# Substitutions in a minibinder designed against a cyanobacterial YlxR family protein

A tyrosine on a loop stands out in this site on a YlxR family protein from Cyanophyceae. Around it lies a strongly basic surface, rich in arginines, with a methionine on another loop. A helical minibinder of 94 residues was modelled against the site and altered by successive substitutions. All structures and effects on binding were computed rather than measured, and they may be mistaken.

Target sequence: MKPQHRRCLSCRKVAPKNEFWRIVRVYPSRQIQLDQGMGRSAYLCPQASCLQAARQKNRLGRALKAPVPDAVYEQLLARLVHSV

Starting binder sequence: MTPEEAFKLYEENEEKALKAAKEFLKDKEFVKFIEDLFELHQAGVSDEEIYNYLKKNFKGGIAGEFVLNLEDNEAAENLFFDLLELYYEWKKSQ

Folding the sequences together gives this model.
Amino acid sequence: MKPQHRRCLSCRKVAPKNEFWRIVRVYPSRQIQLDQGMGRSAYLCPQASCLQAARQKNRLGRALKAPVPDAVYEQLLARLVHSV
Amino acid sequence: MTPEEAFKLYEENEEKALKAAKEFLKDKEFVKFIEDLFELHQAGVSDEEIYNYLKKNFKGGIAGEFVLNLEDNEAAENLFFDLLELYYEWKKSQ
């Protein structure tokens, strides 16, 4: 993988990490946090299809090995609704 | 097994890679790398400053290969934090 590149959990697109949302399971609290934090991470394209696919069958929770609160999905959805 | 081999294995099977990579925790310099990164994060130091410090202070061996790959390689990032969690959970049980 090229330097500073990541892969979308849903569509598998490889791109510079700043093109993705970062979802982090923070250590040691194991809380799920957006963008910043120290811990296991997953990356998503900022688009509805990738978000929806990550939510289906708990793919994001499986990738982070932790439950992902509905509030996290609501915050990401809000980003899409308000994006310009 | 080298860190690079572990990163490639992690992309195929995370559990298998973590089991094999546990031996990295026997390396005192790599453990120091884990501890320094954790303590700097706990102190509120930015990711950029942490990586700059680690690059200056860890130039070879297992730690050196991890610092070269943490920003650049997703498998290295997640394997590292899996190992960090394993190390600190082990310390809590002592």

In the starting model, binder helix 6 supplied much of the interface, setting acidic side chains against target arginines and hydrophobic ones against target Tyr27 and Met38. Each mutant was made from, and compared with, the working design, meaning the best design up to that point. All substitutions refer to the binder.

## 1. E77L+E85R

E77L+E85R was predicted to destabilize the complex severely. In helix 6, Glu77 had formed salt bridges with target Arg6 and Arg22 and a hydrogen bond to Tyr43. Further along, Glu85 had paired with target Arg25 and Arg30 and rested against Tyr27. The mutant could not be placed reliably on the target. Removing one negative charge and reversing another probably suited this basic surface poorly, although the two effects could not be separated.

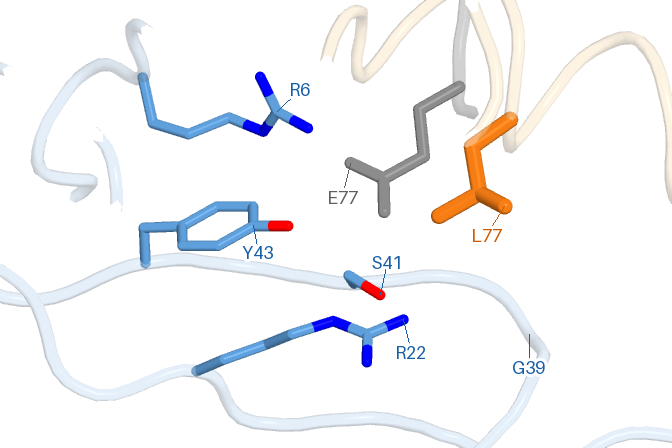
E77L is shown with target Arg6, Arg22, Gly39, Ser41 and Tyr43, with the old side chain gray, the new one orange and target residues blue. Here and below, any dashes link polar atoms that lie close in one sampled model; the description keeps to bonds found in a majority of the models.

## 2. Y51I

Y51I left predicted affinity essentially unchanged. At this position in helix 4, neither the tyrosine nor the smaller, branched isoleucine kept a persistent contact with the target, so there was little to gain or lose. The starting sequence remained the working design.

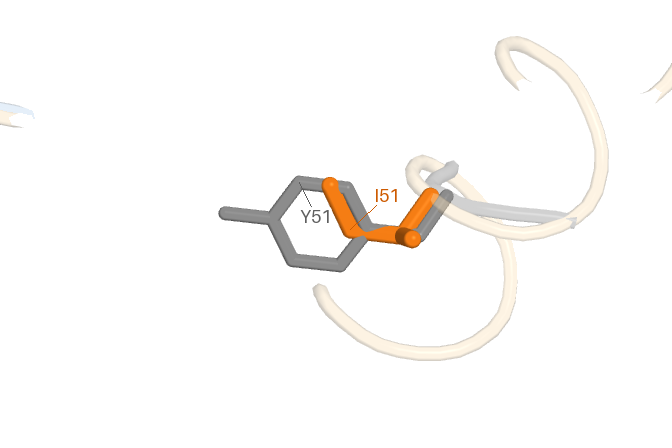
Y51I is shown alone, with no target residue near enough to be drawn.

## 3. E77S+D82M

With E77S+D82M, predicted affinity was lower. The short Ser77 retained none of the glutamate's interactions with target Arg6, Arg22 and Tyr43. Met82, also in helix 6, lay against target Arg40 but could not form the salt bridge that aspartate had. Either loss of charge pairing could have caused the decline, and the pair was discarded.

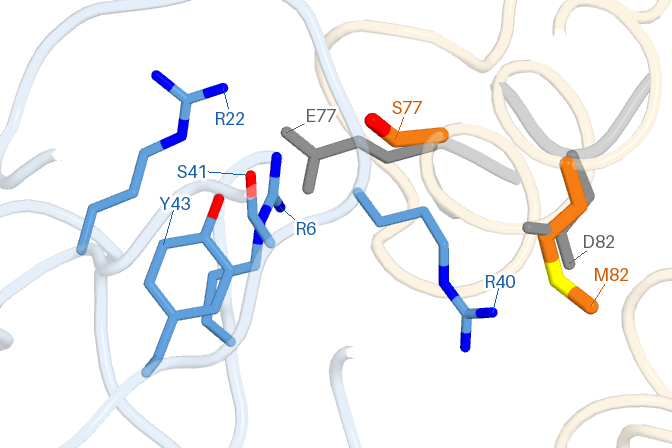
E77S+D82M is shown with target Arg6, Arg22, Arg40, Ser41 and Tyr43.

## 4. E14T

The E14T mutant was less likely to bind, by the model. Glu14 had reached from helix 2 to form salt bridges with target Arg40 and Lys65, whereas threonine, shorter and neutral, made no lasting contact. This single change suggested that charge pairing outside helix 6 also mattered, and Glu14 was retained.

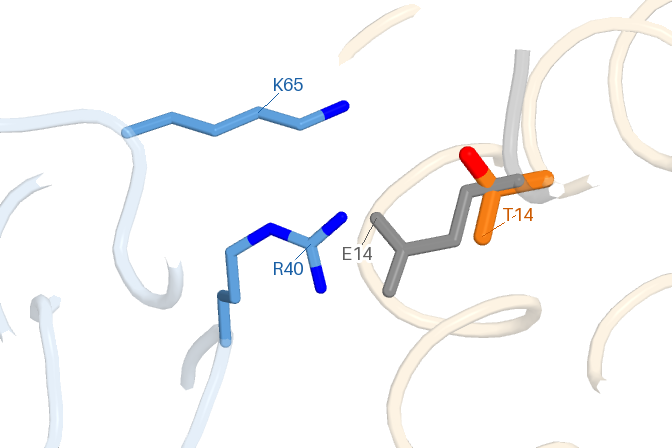
E14T is shown with target Arg40 and Lys65.

## 5. N78S

N78S was predicted to destabilize the complex. Asn78, in helix 6, had leaned on target Arg40 and hydrogen-bonded to the backbone of target Ser41. Serine kept neither interaction, and nearby binder Glu74 lost its packing against target Tyr43. Although also polar, serine was probably too short to reach the target strand. The substitution was dropped.

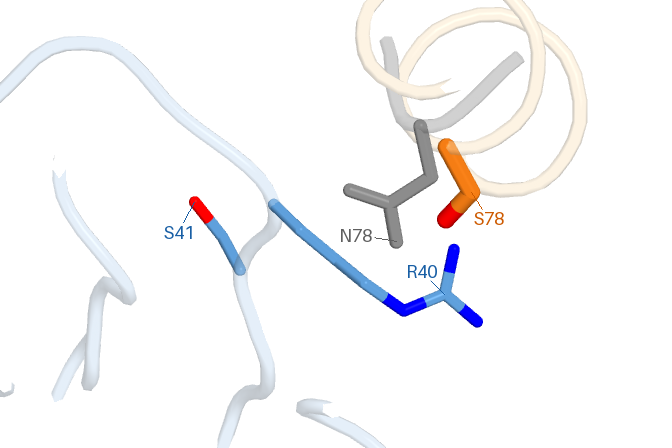
N78S is shown with target Arg40 and Ser41.

## 6. E85I

Predicted affinity fell with E85I. Isoleucine still touched target Tyr27, but the salt bridges to Arg25 and Arg30 were gone. Hydrophobic contact with the ring apparently did not make up for leaving the arginines without a polar partner, and Glu85 stayed in the working design.

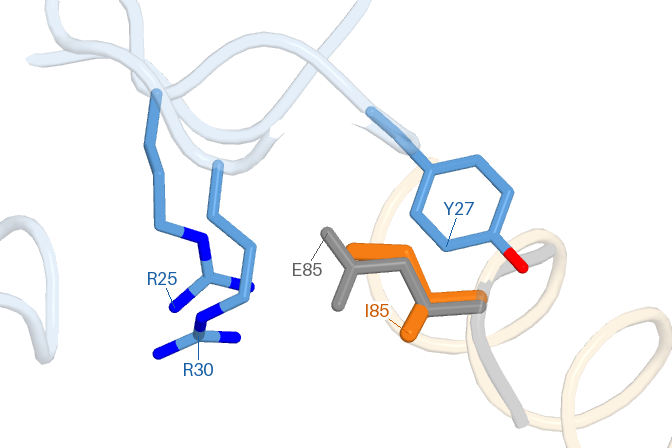
E85I is shown with target Arg25, Tyr27 and Arg30.

## 7. E14Y+N78D

E14Y+N78D made the binder far less likely to bind, by the model. Tyr14 rested against target Lys65 in place of the salt bridges to that residue and Arg40. Asp78 stayed beside target Arg40 but lost the hydrogen bond to the Ser41 backbone, perhaps because a carboxylate cannot donate a hydrogen bond as an amide can. Binder Glu74 again lost contact with target Tyr43, while Glu71 gained a hydrogen bond to target Gln4. Moving a negative charge from position 14 to 78 was thus a poor trade in the model, and it was not adopted.

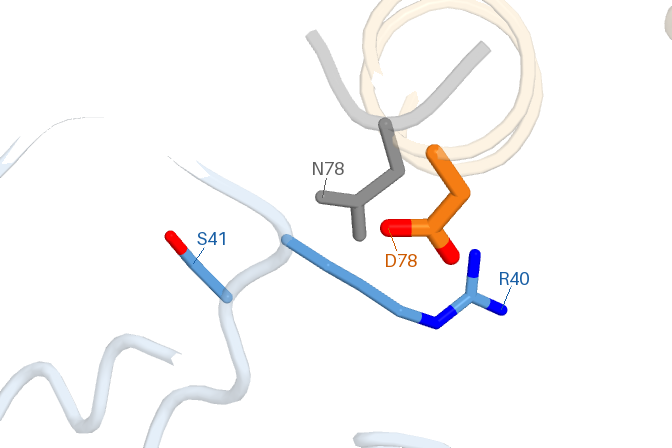
N78D is shown with target Arg40 and Ser41.

## 8. N73S+E74Q

N73S+E74Q was predicted to stabilize the complex, and the mutant became the working design. Position 73, in the loop before helix 6, only grazed target Arg6 as either residue. Gln74, in the helix, preserved the glutamate's packing against target Arg6 and Tyr43 and its hydrogen bond to the Arg7 backbone. Glu74 had formed no salt bridge, so its charge may have been dispensable. The unchanged contacts did not explain the gain or assign it to either substitution.

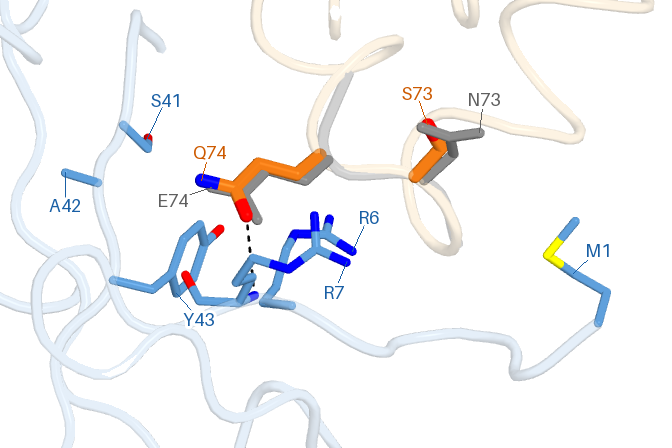
N73S+E74Q is shown with target Met1, Arg6, Arg7, Ser41, Ala42 and Tyr43.

## 9. E85Y

E85Y had no appreciable effect on predicted affinity. The salt bridges to target Arg25 and Arg30 disappeared, but the new ring lay against Tyr27 and Arg30, and the tyrosine hydrogen-bonded to Arg30. Set beside E85I, this suggested that the position needed to engage an arginine but could do so without a charge. The working design kept glutamate.

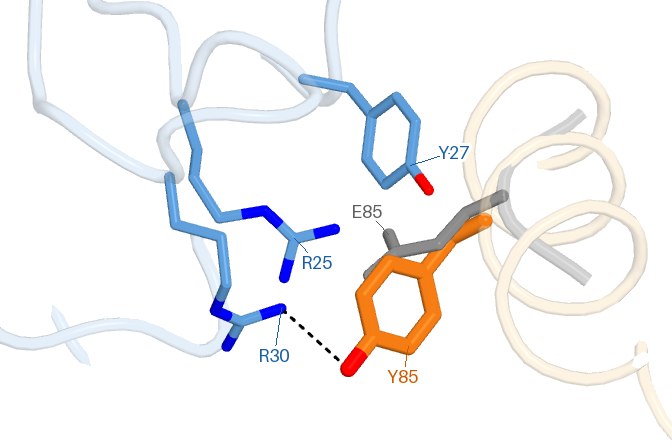
E85Y is shown with target Arg25, Tyr27 and Arg30.

## 10. H41S

Predicted affinity was higher with H41S, which was carried forward. Histidine and serine at this helix 3 position both touched target Met38. The smaller side chain may have let the methionine loop settle more easily against the binder, but the contacts themselves offered no explanation.

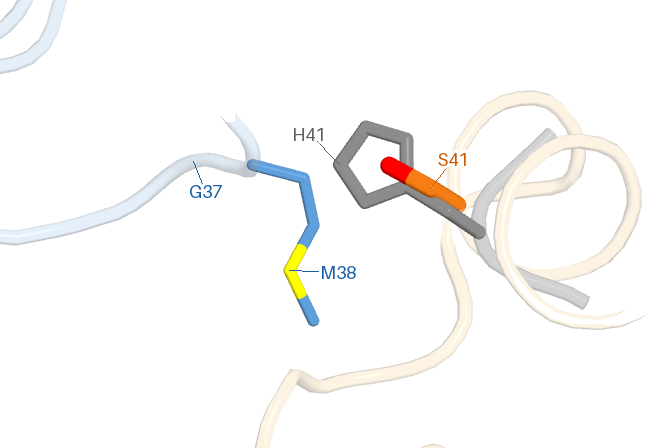
H41S is shown with target Gly37 and Met38.

## 11. F81Y+L84K

F81Y+L84K was predicted to destabilize the complex markedly. In helix 6, Tyr81 still covered target Met38 and Gly39, and Lys84 still met target Tyr27, but the binder shifted on the target. Binder Leu37 lost contact with target Met38, and Phe38 with target Tyr27 and Pro28. New polar contacts, from binder Glu71, Ser73 and Asp82 to target Met1, Arg6 and Arg25 respectively, did not compensate. A hydroxyl in a hydrophobic patch and a positive charge near a basic surface were both plausible causes. Neither substitution was kept.

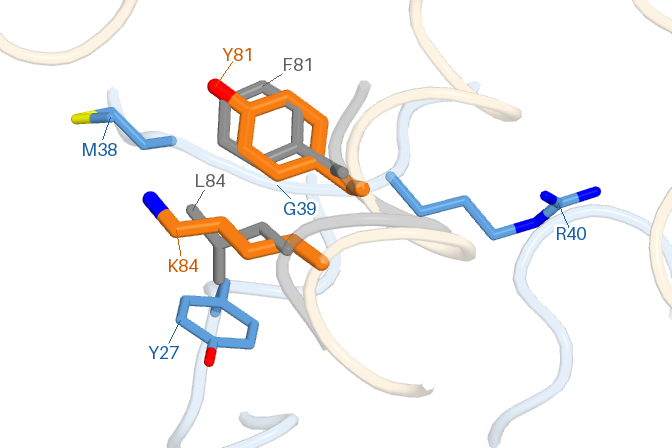
F81Y+L84K is shown with target Tyr27, Met38, Gly39 and Arg40.

## 12. E77L+E85I

The E77L+E85I mutant was much less likely to bind, by the model, and was set aside. It replaced the glutamates facing target Arg6 and Arg22 and target Arg25 and Arg30 with hydrophobic residues, and no reliable binding arrangement emerged. E85I alone had been less damaging in an earlier background, suggesting that the loss of Glu77 added to the penalty.

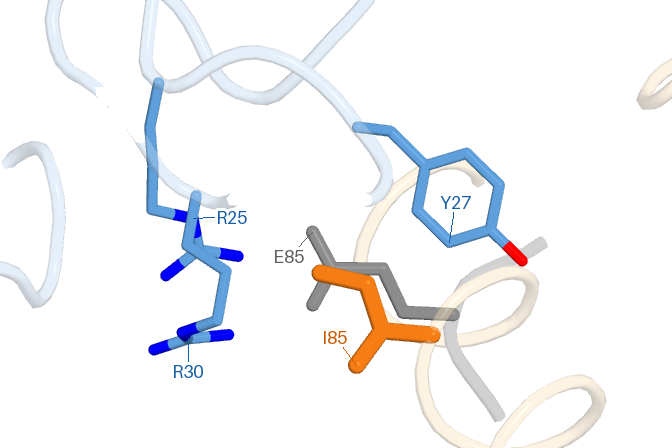
E85I is shown with target Arg25, Tyr27 and Arg30.

## 13. L84A

L84A raised predicted affinity and entered the working design. Alanine remained in contact with target Tyr27, and binder Leu37 now reached the same ring, so trimming the side chain may have allowed a closer fit around it. Hydrogen bonds also rearranged elsewhere. The binder's Glu71 backbone and Asp72 gained bonds to target Gln4, while Asp72 lost one to that residue's backbone. Bonds from binder Tyr10 to target Arg40 and from the Leu70 backbone to target Arg6 were also lost.

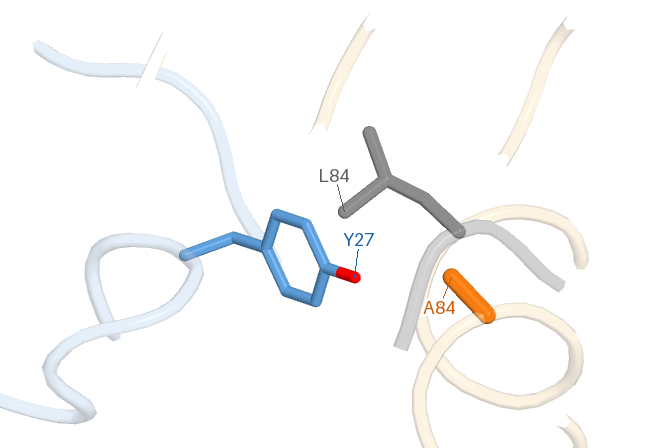
L84A is shown with target Tyr27.

## 14. L18H+E85A

Predicted affinity was far lower with L18H+E85A. Leu18, in helix 2, had only brushed target Lys65, and histidine made no persistent contact. Ala85 gave up the interactions with target Arg30 and Tyr27 and scarcely reached Arg25. Binder Leu37 and Phe81 lost contact with target Tyr27, and Phe38 with Pro28, although binder Tyr88 gained contact with that tyrosine and Glu77 with target Arg6 and Tyr43. The damage at position 85 was the more visible cause, but His18 could also have disturbed the binder's fold. The pair was rejected.

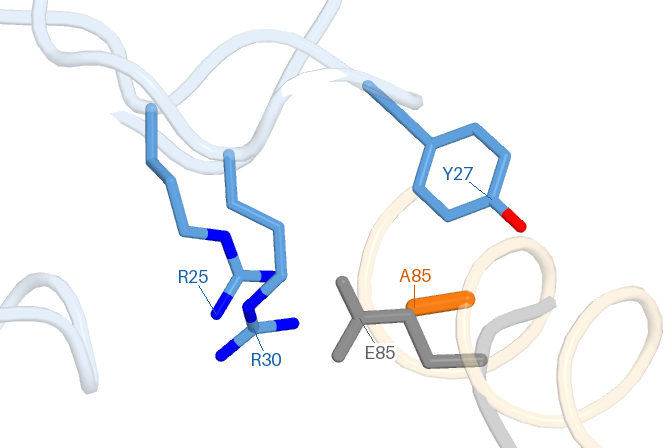
E85A is shown with target Arg25, Tyr27 and Arg30.

## 15. E11V+D82W

E11V+D82W was predicted to destabilize the complex greatly and was not retained. In the working design, Glu11 of helix 1 touched target Met1 and paired with Arg7, while Asp82 formed salt bridges with target Arg40 and Lys65. Neither replacement held on to the target. The binder moved, losing the contacts of its Leu37, Phe38 and Glu71 with target Tyr27, Pro28 and Gln4 respectively. Lost charge pairing, the bulk of tryptophan or both could have been responsible.

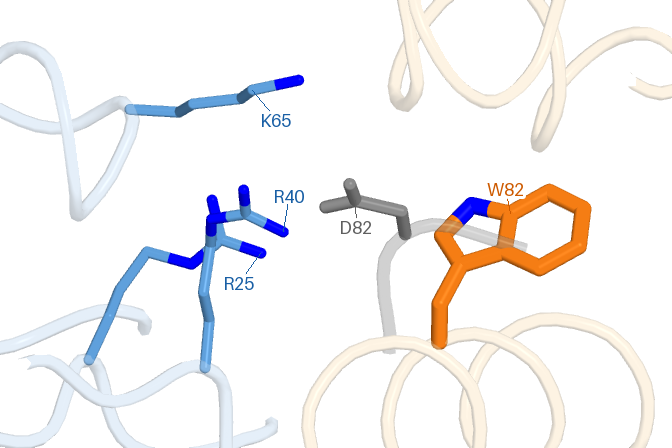
D82W is shown with target Arg25, Arg40 and Lys65.

## 16. D72I+F81N

By the model, D72I+F81N was far less likely to bind, and the working design stood. Asp72, in helix 5, had hydrogen-bonded to target Gln4 and Arg6, partly through its backbone, but isoleucine kept only the contact with Pro3. Asn81 touched target Gly39 and bonded to its backbone, yet lost the phenylalanine's packing against Tyr27 and Met38. Binder Leu37 also parted from target Tyr27, and Asp47 and Ile50 from Met38. Contacts gained by binder Tyr10, Glu77 and Tyr88 did not offset this. The mutant appeared to loosen a polar anchor and the hydrophobic patch at once.

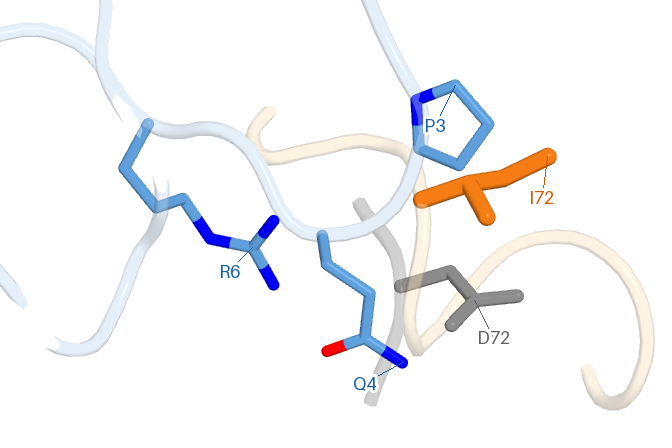
D72I is shown with target Pro3, Gln4 and Arg6.

## 17. F38H+Y51I

With F38H+Y51I, the binder was more likely to bind, by the model, and both substitutions were adopted. His38, in helix 3, preserved the phenylalanine's packing against target Tyr27 and Pro28 and added a hydrogen bond to Tyr27. Position 51 by now touched target Met38, as either tyrosine or isoleucine. The new bond was a plausible source of the gain, given that Y51I had been neutral earlier. However, the surroundings of position 51 had since changed, so the credit remained uncertain.

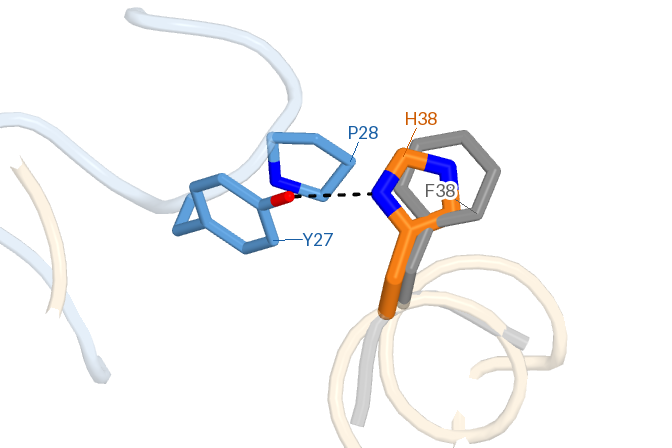
F38H is shown with target Tyr27 and Pro28.

## 18. Q42R

Q42R was predicted to leave the stability of the complex about the same. Glutamine and arginine both lay against target Pro28 from helix 3, and binder Tyr10 regained its hydrogen bond to target Arg40. The positive charge was probably tolerated because this position faced a proline. Gln42 was retained.

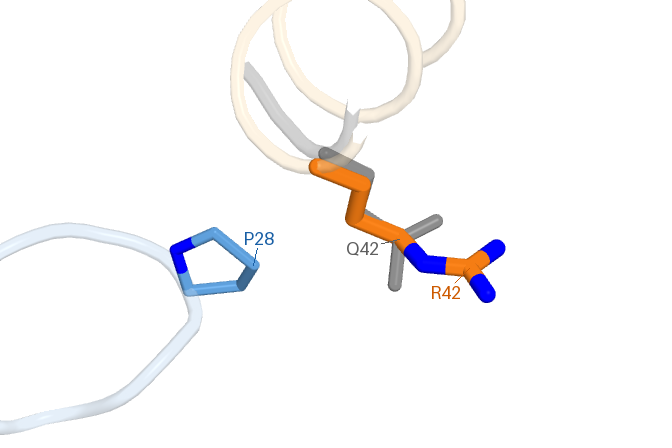
Q42R is shown with target Pro28.

## The final design and what the target favors

The best design overall was mutant 17, which carried F38H+H41S+Y51I+N73S+E74Q+L84A. Its predicted affinity was far higher than that of the starting design, and its interface was modelled with confidence.

Final binder sequence: MTPEEAFKLYEENEEKALKAAKEFLKDKEFVKFIEDLHELSQAGVSDEEIINYLKKNFKGGIAGEFVLNLEDSQAAENLFFDLAELYYEWKKSQ

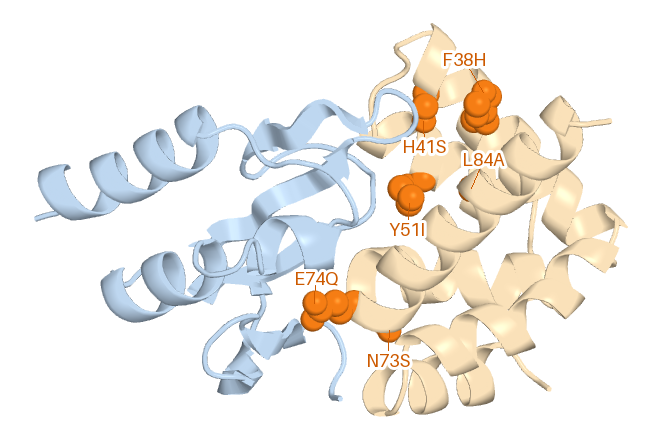
The whole final complex is shown with the target pale blue, the binder pale orange and side chains that differ from the start as orange spheres.

The predictions favored acidic binder residues facing the target's basic groups: Glu14 at Arg40, Glu77 at Arg22, Asp82 at Arg40 and Lys65, and Glu85 at Arg25 and Arg30. Tyrosine was an acceptable alternative at position 85. The evidence for positions 77 and 82 came only from double mutants. Where the binder met the target backbone, neutral amides served well, with Gln74 at Arg7 and Asn78 at Ser41. Binder Asp72 added hydrogen bonds near the target's N terminus.

Around target Tyr27 and Met38, the predictions favored close packing by binder Leu37, Phe81, Ile50 and Ile51, small side chains at positions 41 and 84, and a ring able to hydrogen-bond at position 38. They argued against replacing salt-bridging acids with aliphatic or short neutral residues and against shortening Asn78. On the less direct evidence of double mutants, they also disfavored a more polar residue at position 81 and positive charge at position 84 or 85.